# Reading a nanobody interface on TATA-box-binding protein

The surface this binder covers is a stretch of β-sheet, largely hydrophobic with polar side chains mixed in, together with its flanking loops. It belongs to the TATA-box-binding protein of Thermococcus, and the binder is a 114-residue nanobody. All structures and outcomes here are computed, and no affinity has been measured.

Target sequence: MLIAMEYKIVNIVVSGHLGSQINLEKLLELDNFSYDPEYYHGGYLRLSNGLSVTIYRTGKYIIPGVKRLEDIEPSFDEMIRYLSKLIDVSNAEKPKIRNLVISGKLEEKLSLEELAIKLPNVEYDPEQFPGLILKFNKSLTVLLFNSGRFVVVGAKSLEEAENAIKKLKKLLKS

Starting nanobody: QVQLVETGGGLVQPGGSLRLSCTASGFAYTMFFATWYRQAPGKQRELVAVITSAIDEINYTDSVRGRFTISRDNTKNMVYLQMNSLKPEDTAVYYCNVNLLSSWGQGTQVTVSS

Modelled complex:
Amino acid sequence: MLIAMEYKIVNIVVSGHLGSQINLEKLLELDNFSYDPEYYHGGYLRLSNGLSVTIYRTGKYIIPGVKRLEDIEPSFDEMIRYLSKLIDVSNAEKPKIRNLVISGKLEEKLSLEELAIKLPNVEYDPEQFPGLILKFNKSLTVLLFNSGRFVVVGAKSLEEAENAIKKLKKLLKS
Amino acid sequence: QVQLVETGGGLVQPGGSLRLSCTASGFAYTMFFATWYRQAPGKQRELVAVITSAIDEINYTDSVRGRFTISRDNTKNMVYLQMNSLKPEDTAVYYCNVNLLSSWGQGTQVTVSS
Repeated sequence: MLIAMEYKIVNIVVSGHLGSQINLEKLLELDNFSYDPEYYHGGYLRLSNGLSVTIYRTGKYIIPGVKRLEDIEPSFDEMIRYLSKLIDVSNAEKPKIRNLVISGKLEEKLSLEELAIKLPNVEYDPEQFPGLILKFNKSLTVLLFNSGRFVVVGAKSLEEAENAIKKLKKLLKS
Repeated sequence: QVQLVETGGGLVQPGGSLRLSCTASGFAYTMFFATWYRQAPGKQRELVAVITSAIDEINYTDSVRGRFTISRDNTKNMVYLQMNSLKPEDTAVYYCNVNLLSSWGQGTQVTVSS
């Protein structure tokens, strides 16, 4: 394609439900689980791949820090293997992507000051944050830096993140 | 809900050092943005340092560059600010933030006086 742009997946957050309420204190029998309600109302399960799953009494679980789409299901399967030793997880939902984050670099340097004047729905205050914040919708945001580096946050799929990059490039044309 | 707790402030002489810590309890996501701000009495909160790990960049406001160092530990949900060569102008309440959250902690007071 005429506009090739290098980017990488920085982070994927997935979540779902275990299907029932969870006694977090029972999960302390696992060596790789921690829970201190005076600190936080959720517990943390450490997986062998280095990820930590947050588990709530309601049965909600969150797996942040996933680096590749293909790691999602193995991480879920490992979580289920540990939990099934102690609780019923037969109704657990497969995880859904809640936030896919990519970063990349445009081919040219930018004037964020000029862009803040020209573009709708942007926030730029370098005394508060060095990047320009461009909100595409409720969940999809692009952060843009003077260097031409960018971050897309809040995508629910890789396709959505890639479409955000395309929209960004169109907005940057004079 | 994420709870931000800042610690490590105190009274120090000019030229001294302090290390601030920030715990982001209840934060279930990777910290790809970590910031320190400060607010002196009667002034607006101002940026001190940003680590944008999503693009491997660190930025400092000019007045602290070379003296302060921001860092983080994702495994402990911790953000740090090492402050060296402190000056009276650094006197303020210091606040952390992660991933541009709209909620704030109580901050930690740093007082630099001779």

Numbering runs sequentially along each chain, without an antibody scheme. Substitutions are always in the binder, which meets the target through its three CDR loops and part of its framework. Each mutant is built on and compared with the working design, the best so far.

## G26D, Y29F and L100I

Basically, G26D, Y29F and L100I push predicted binding downward. In the working design, the CDR1 G26 backbone hydrogen-bonds to target Y40, Y29 grazes target P64, and L100 in CDR3 rests against target F129 and L143. The mutant cannot be placed reliably, so the added charge, lost hydroxyl and altered branching all remain suspects.

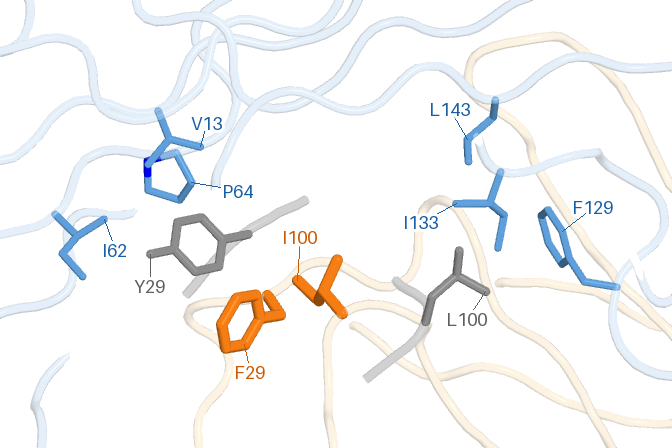
L100I and Y29F laid onto the earlier pose near target P64, F129 and L143, with old side chains gray, new ones orange and target residues blue. Each close-up shows one of several predicted models, with close polar atoms joined by dashes; some don't hold up in repeat predictions, and the text doesn't count them.

## G26L and I55E

With G26L and I55E, the binder is a comparable predicted hit to the working design, which stays. L26 trades the bond to target Y40 for light contact with Y40 and Y56. In CDR2, I55 lies against target F145 and R149 and bonds to R149 through its backbone, whereas E55 finds no lasting partner. The binder repositions, and its Y29 gains target K60, I62 and R98, perhaps offsetting the losses.

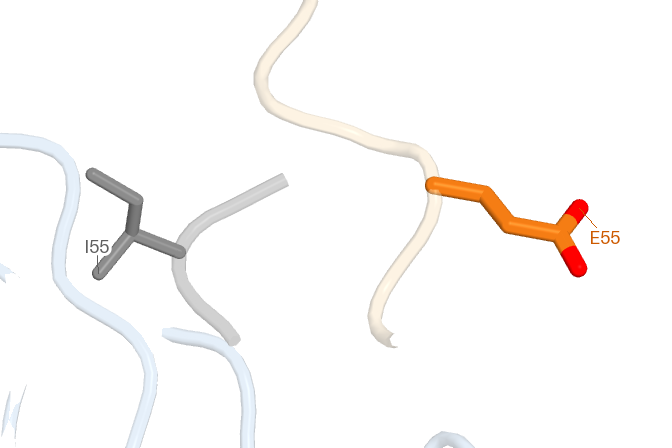
I55E, with the old binder laid onto the new pose and no target residue near enough to draw.

## F33E and D56F

The likely effect of F33E and D56F is that predicted binding gets much weaker, and no dependable placement emerges. F33 in CDR1 normally sits among target F129, L143 and V151, while D56 in CDR2 only brushes target K8. Putting a carboxylate into that hydrophobic patch is plausibly the greater cost, although the substitutions are not separated.

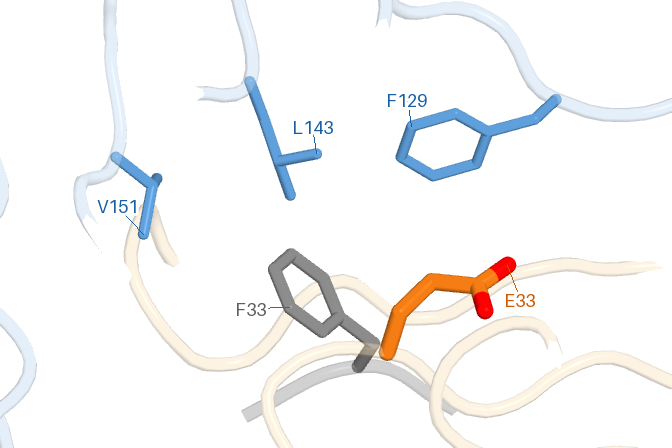
F33E beside target F129, L143 and V151.

## G26F, F33Y and T52Y

The G26F, F33Y and T52Y mutant is a far weaker predicted binder than the working design. Rings replace the glycine bonded to target Y40 and the CDR2 threonine skimming target F145, while position 33 gains a hydroxyl in nonpolar surroundings. Crowding or an unsatisfied hydroxyl could be responsible, but the model gives no trustworthy complex to inspect.

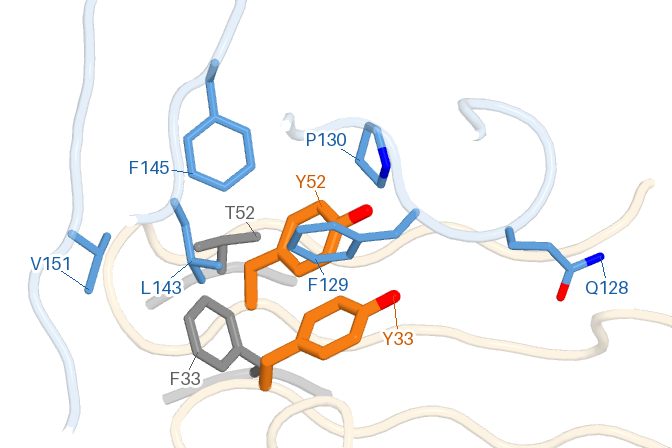
F33Y and T52Y near target F129, P130, L143 and F145.

## I55T and E57L

Carrying I55T and E57L, the binder is predicted to bind much worse, and its position becomes uncertain. Threonine offers less nonpolar surface to target F145 and R149. Leucine cannot reproduce the hydrogen bond from CDR2 E57 to target S147, or its salt bridge with R149. Since I55E was tolerated in a shifted pose, losing isoleucine may not be the whole explanation.

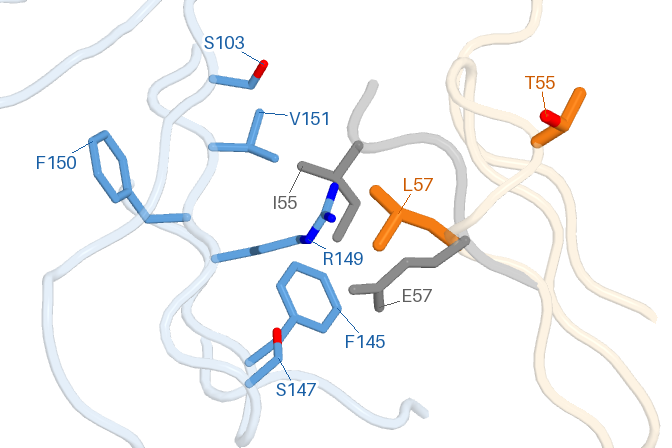
I55T and E57L laid onto the earlier pose near target F145, S147 and R149.

## F33L and L100T

In terms of predicted binding to the target, F33L and L100T make the binder far inferior to the working design. Both original side chains lean on target F129 and L143. Shrinking both, and making one polar, probably leaves that shared patch poorly covered, though the model offers no reliable arrangement to check.

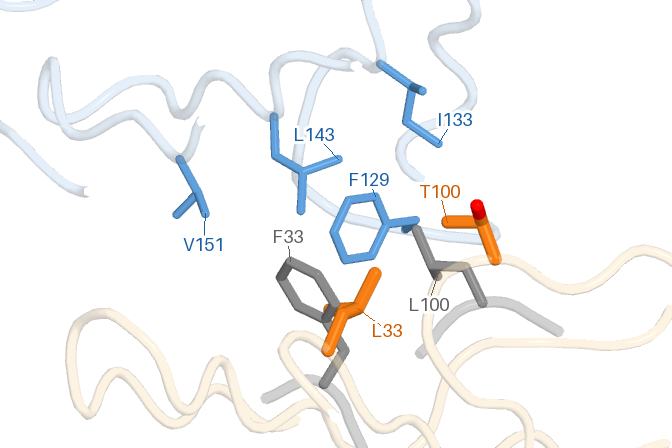
F33L and L100T beside target F129, I133, L143 and V151.

## V50T and T52I

Basically, V50T and T52I push predicted binding upward, and this mutant becomes the working design. Within CDR2, T50 keeps valine's contact with target P130 but gives up F129. I52 settles against target F145, which threonine only skimmed. A larger nonpolar side chain suits an aromatic neighbor, so I52 is an attractive explanation, but the gain belongs to the pair.

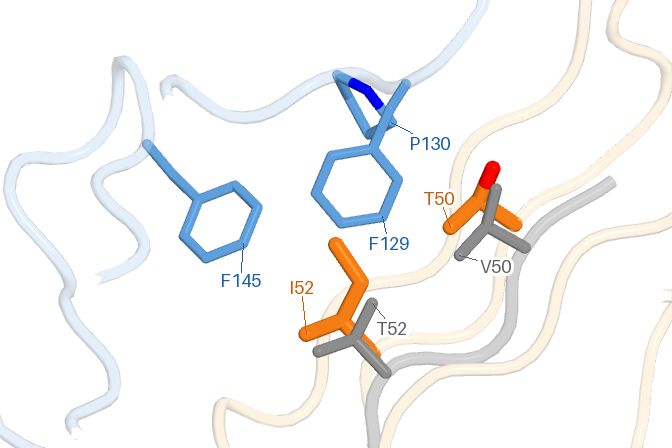
V50T and T52I near target F129, P130 and F145.

## T50L and E57Y

With T50L and E57Y, the binder is a weaker predicted hit than the working design. L50 reaches target F129 as well as P130, and binder Y29 picks up target V13. However, Y57 loses the hydrogen bond to target S147 and only grazes P130. The extra nonpolar contact apparently fails to repay that loss, or leucine may itself fit less well.

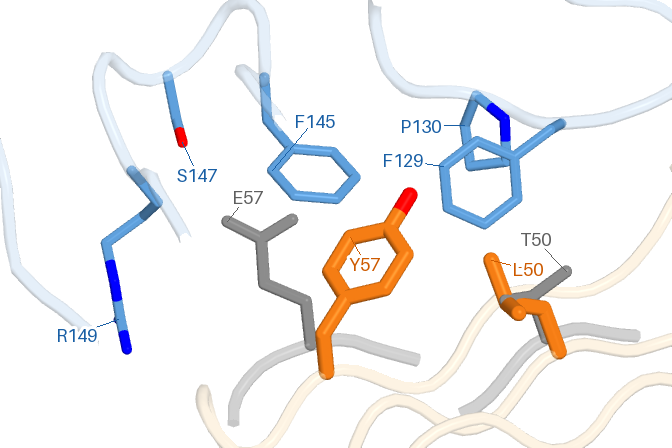
T50L and E57Y near target F129, P130, S147 and R149.

## I52R and I55L

The likely effect of I52R and I55L is that modelled binding gets much weaker, with no convincing complex. Both isoleucines lie against target F145, and I55 also meets target R149. Arginine brings a long, positive side chain to an area already holding that positive residue, while leucine changes the branching. Either could disturb the fit.

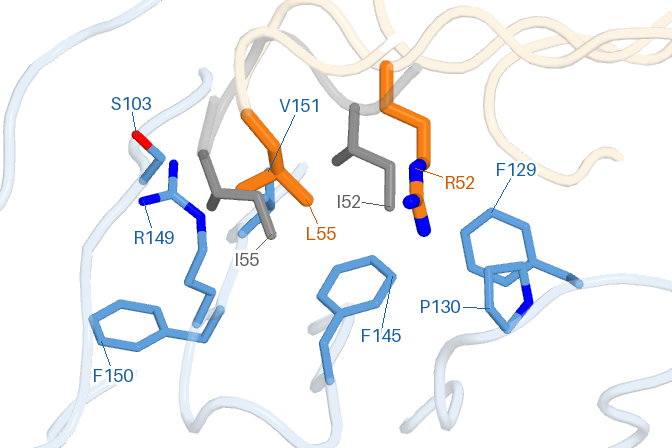
I52R and I55L around target F129, F145 and R149.

## G26R and A54P

The G26R and A54P mutant is a stronger predicted binder and takes over as the working design. R26 loses the backbone bond to target Y40, only brushing Y40 and Y56. In CDR2, P54 keeps alanine's backbone bond to target S103 and its contact with V151, but leaves V10. Elsewhere, binder I52 gains target F129, and binder T30 loosens against target N11. The contacts do not clearly explain the gain, though proline may stiffen the loop in a useful shape.

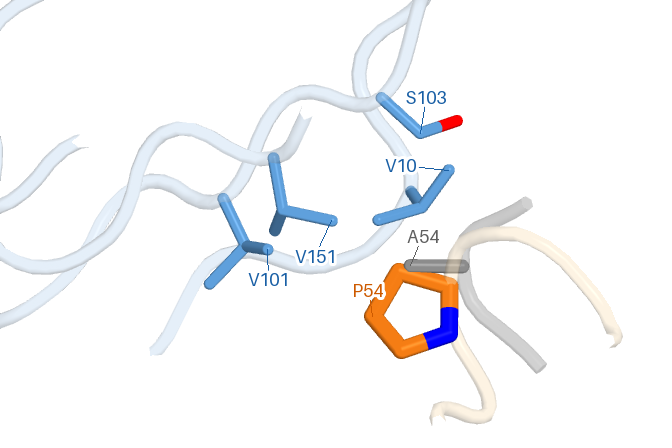
A54P beside target V10, S103 and V151.

## A28V and T50V

Carrying A28V and T50V, the binder is predicted to bind worse than the working design. V50 regains target F129, but in CDR1, V28 loses alanine's contact with target T54. The binder moves: its F27 and Y29 reach target I62, while its F32 leaves target N11 and V101 and its F33 leaves V151. This rearrangement may be the cost, and either substitution could drive it.

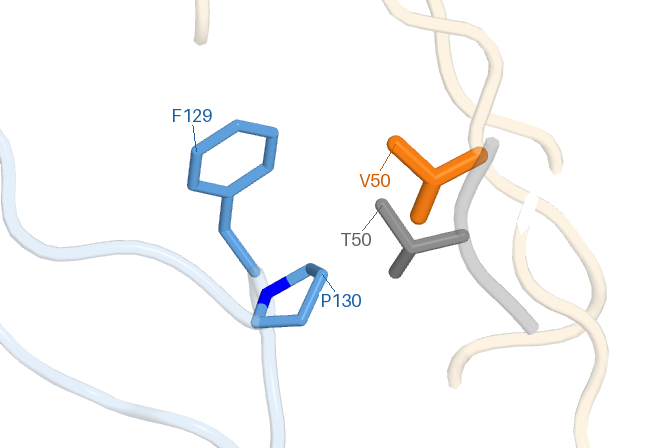
T50V beside target F129 and P130.

## R26G, A28V and F32L

In terms of predicted binding to the target, R26G, A28V and F32L make the binder superior, and all three CDR1 substitutions enter the working design. The restored G26 lightly touches target Y39 and Y40, and V28 now nestles against target Y40 and T54. L32 only brushes target N11 and V101, where phenylalanine pressed closely. Binder Y29 gains target V13 and binder T30 hydrogen-bonds to N11, although binder F33 loses target V151 and V153.

A28V has now appeared with opposite outcomes. Smaller neighbors, or the retained T50, may let valine seat properly here.

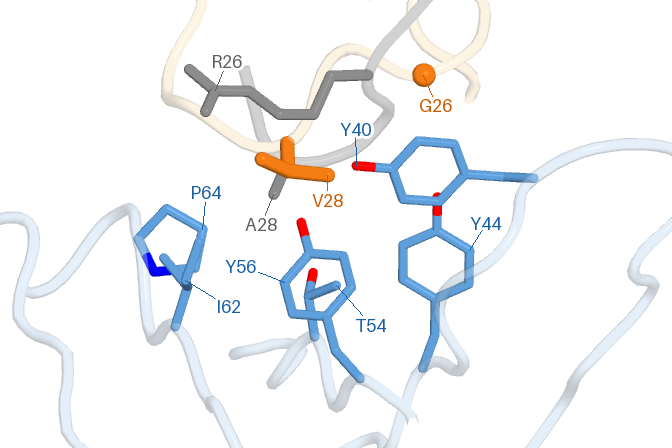
A28V and R26G near target Y40, T54 and Y56.

## F33L and N59S

Basically, F33L and N59S push predicted binding sharply downward. L33 keeps target L143 but no longer reaches F129, and S59 in CDR2 only grazes target P130, against which asparagine rested. Binder T30 and framework L47 also lose hydrogen bonds to the target backbone at G65 and E127, respectively. The shorter side chains seem to leave the F129–P130 loop undersupported, despite a new contact from binder I52.

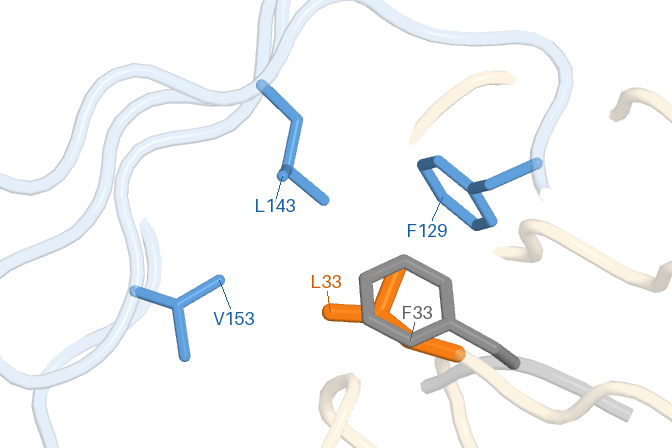
F33L beside target F129, L143 and V153.

## V28A and M31L

With V28A and M31L, the binder is a weaker predicted hit than the working design. A28 gives up target Y40 and T54 for faint contact with I62 and P64. Neither methionine nor leucine at CDR1 position 31 engages the target consistently. Binder F33 also swaps target F129 for V153, and binder L47 loses its bond to target E127. Losing valine is the more direct explanation, though M31L could act through loop shape.

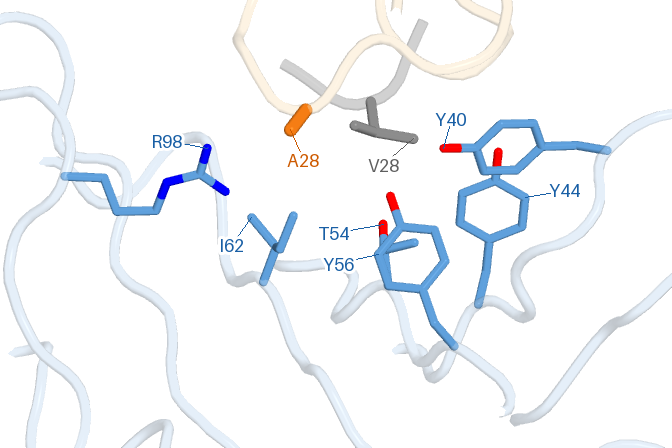
V28A near target Y40, T54 and I62.

## G26A, T30S and L100Y

The likely effect of G26A, T30S and L100Y is that predicted binding gets much weaker. Y100 extends leucine's contact with target F129 to I133 and L143, but the binder shifts, and A26 drifts from target Y39 and Y40. S30 keeps the hydrogen bond to target N11 while losing threonine's close fit there and its bond to target G65. Binder V28, L47 and E57 also lose contacts with target T54, E127 and S147, respectively. One better-filled patch apparently cannot offset such widespread losses.

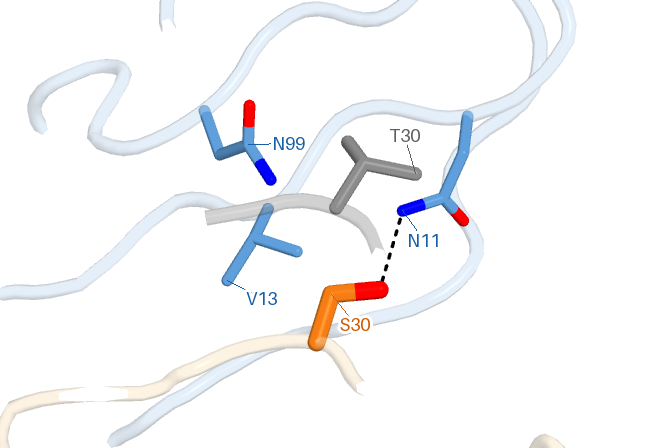
T30S near target N11, V13 and N99, with the old binder laid onto the new pose.

## What this target asks of a binder

The best design overall carries A28V, F32L, V50T, T52I and A54P. Its modelled interface is confident, and its predicted binding is far better than that of the start.

Final nanobody: QVQLVETGGGLVQPGGSLRLSCTASGFVYTMLFATWYRQAPGKQRELVATIISPIDEINYTDSVRGRFTISRDNTKNMVYLQMNSLKPEDTAVYYCNVNLLSSWGQGTQVTVSS

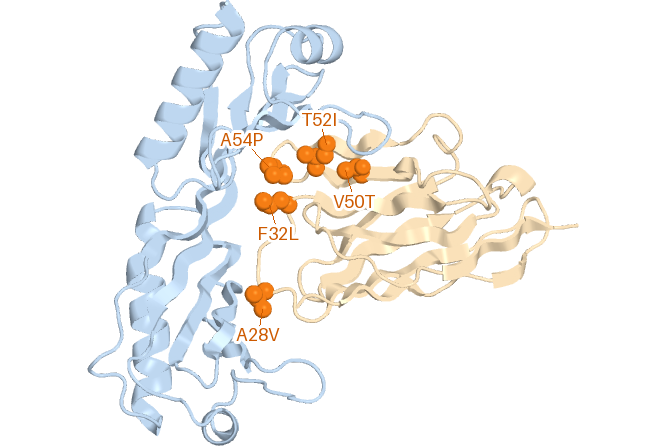
The final complex, with the target pale blue, the binder pale orange and side chains that differ from the start as orange spheres.

The predictions favor nonpolar cover for the target's hydrophobic center: binder F33 on target F129 and L143, L100 on F129, I52 and I55 on F145, and P54 on V151. Every mutant replacing F33 fares far worse, although each has other substitutions too. In CDR1, they favor V28 against target Y40 and T54, in the company of G26 and L32.

Around that center, they favor polar side chains: binder T30 bonding to target N11 and G65, E57 bonding to S147, N59 against P130, and a compact T50 by F129. Framework Y37, R45 and L47 hold the target loop at E127 and Q128.

The predictions argue against charge or a hydroxyl at binder position 33, arginine or tyrosine at 52, and hydrophobic replacements for E57. They also caution against adding local bulk at the expense of surrounding hydrogen bonds. Because substitutions always arrive in groups, these preferences are best read as belonging to combinations.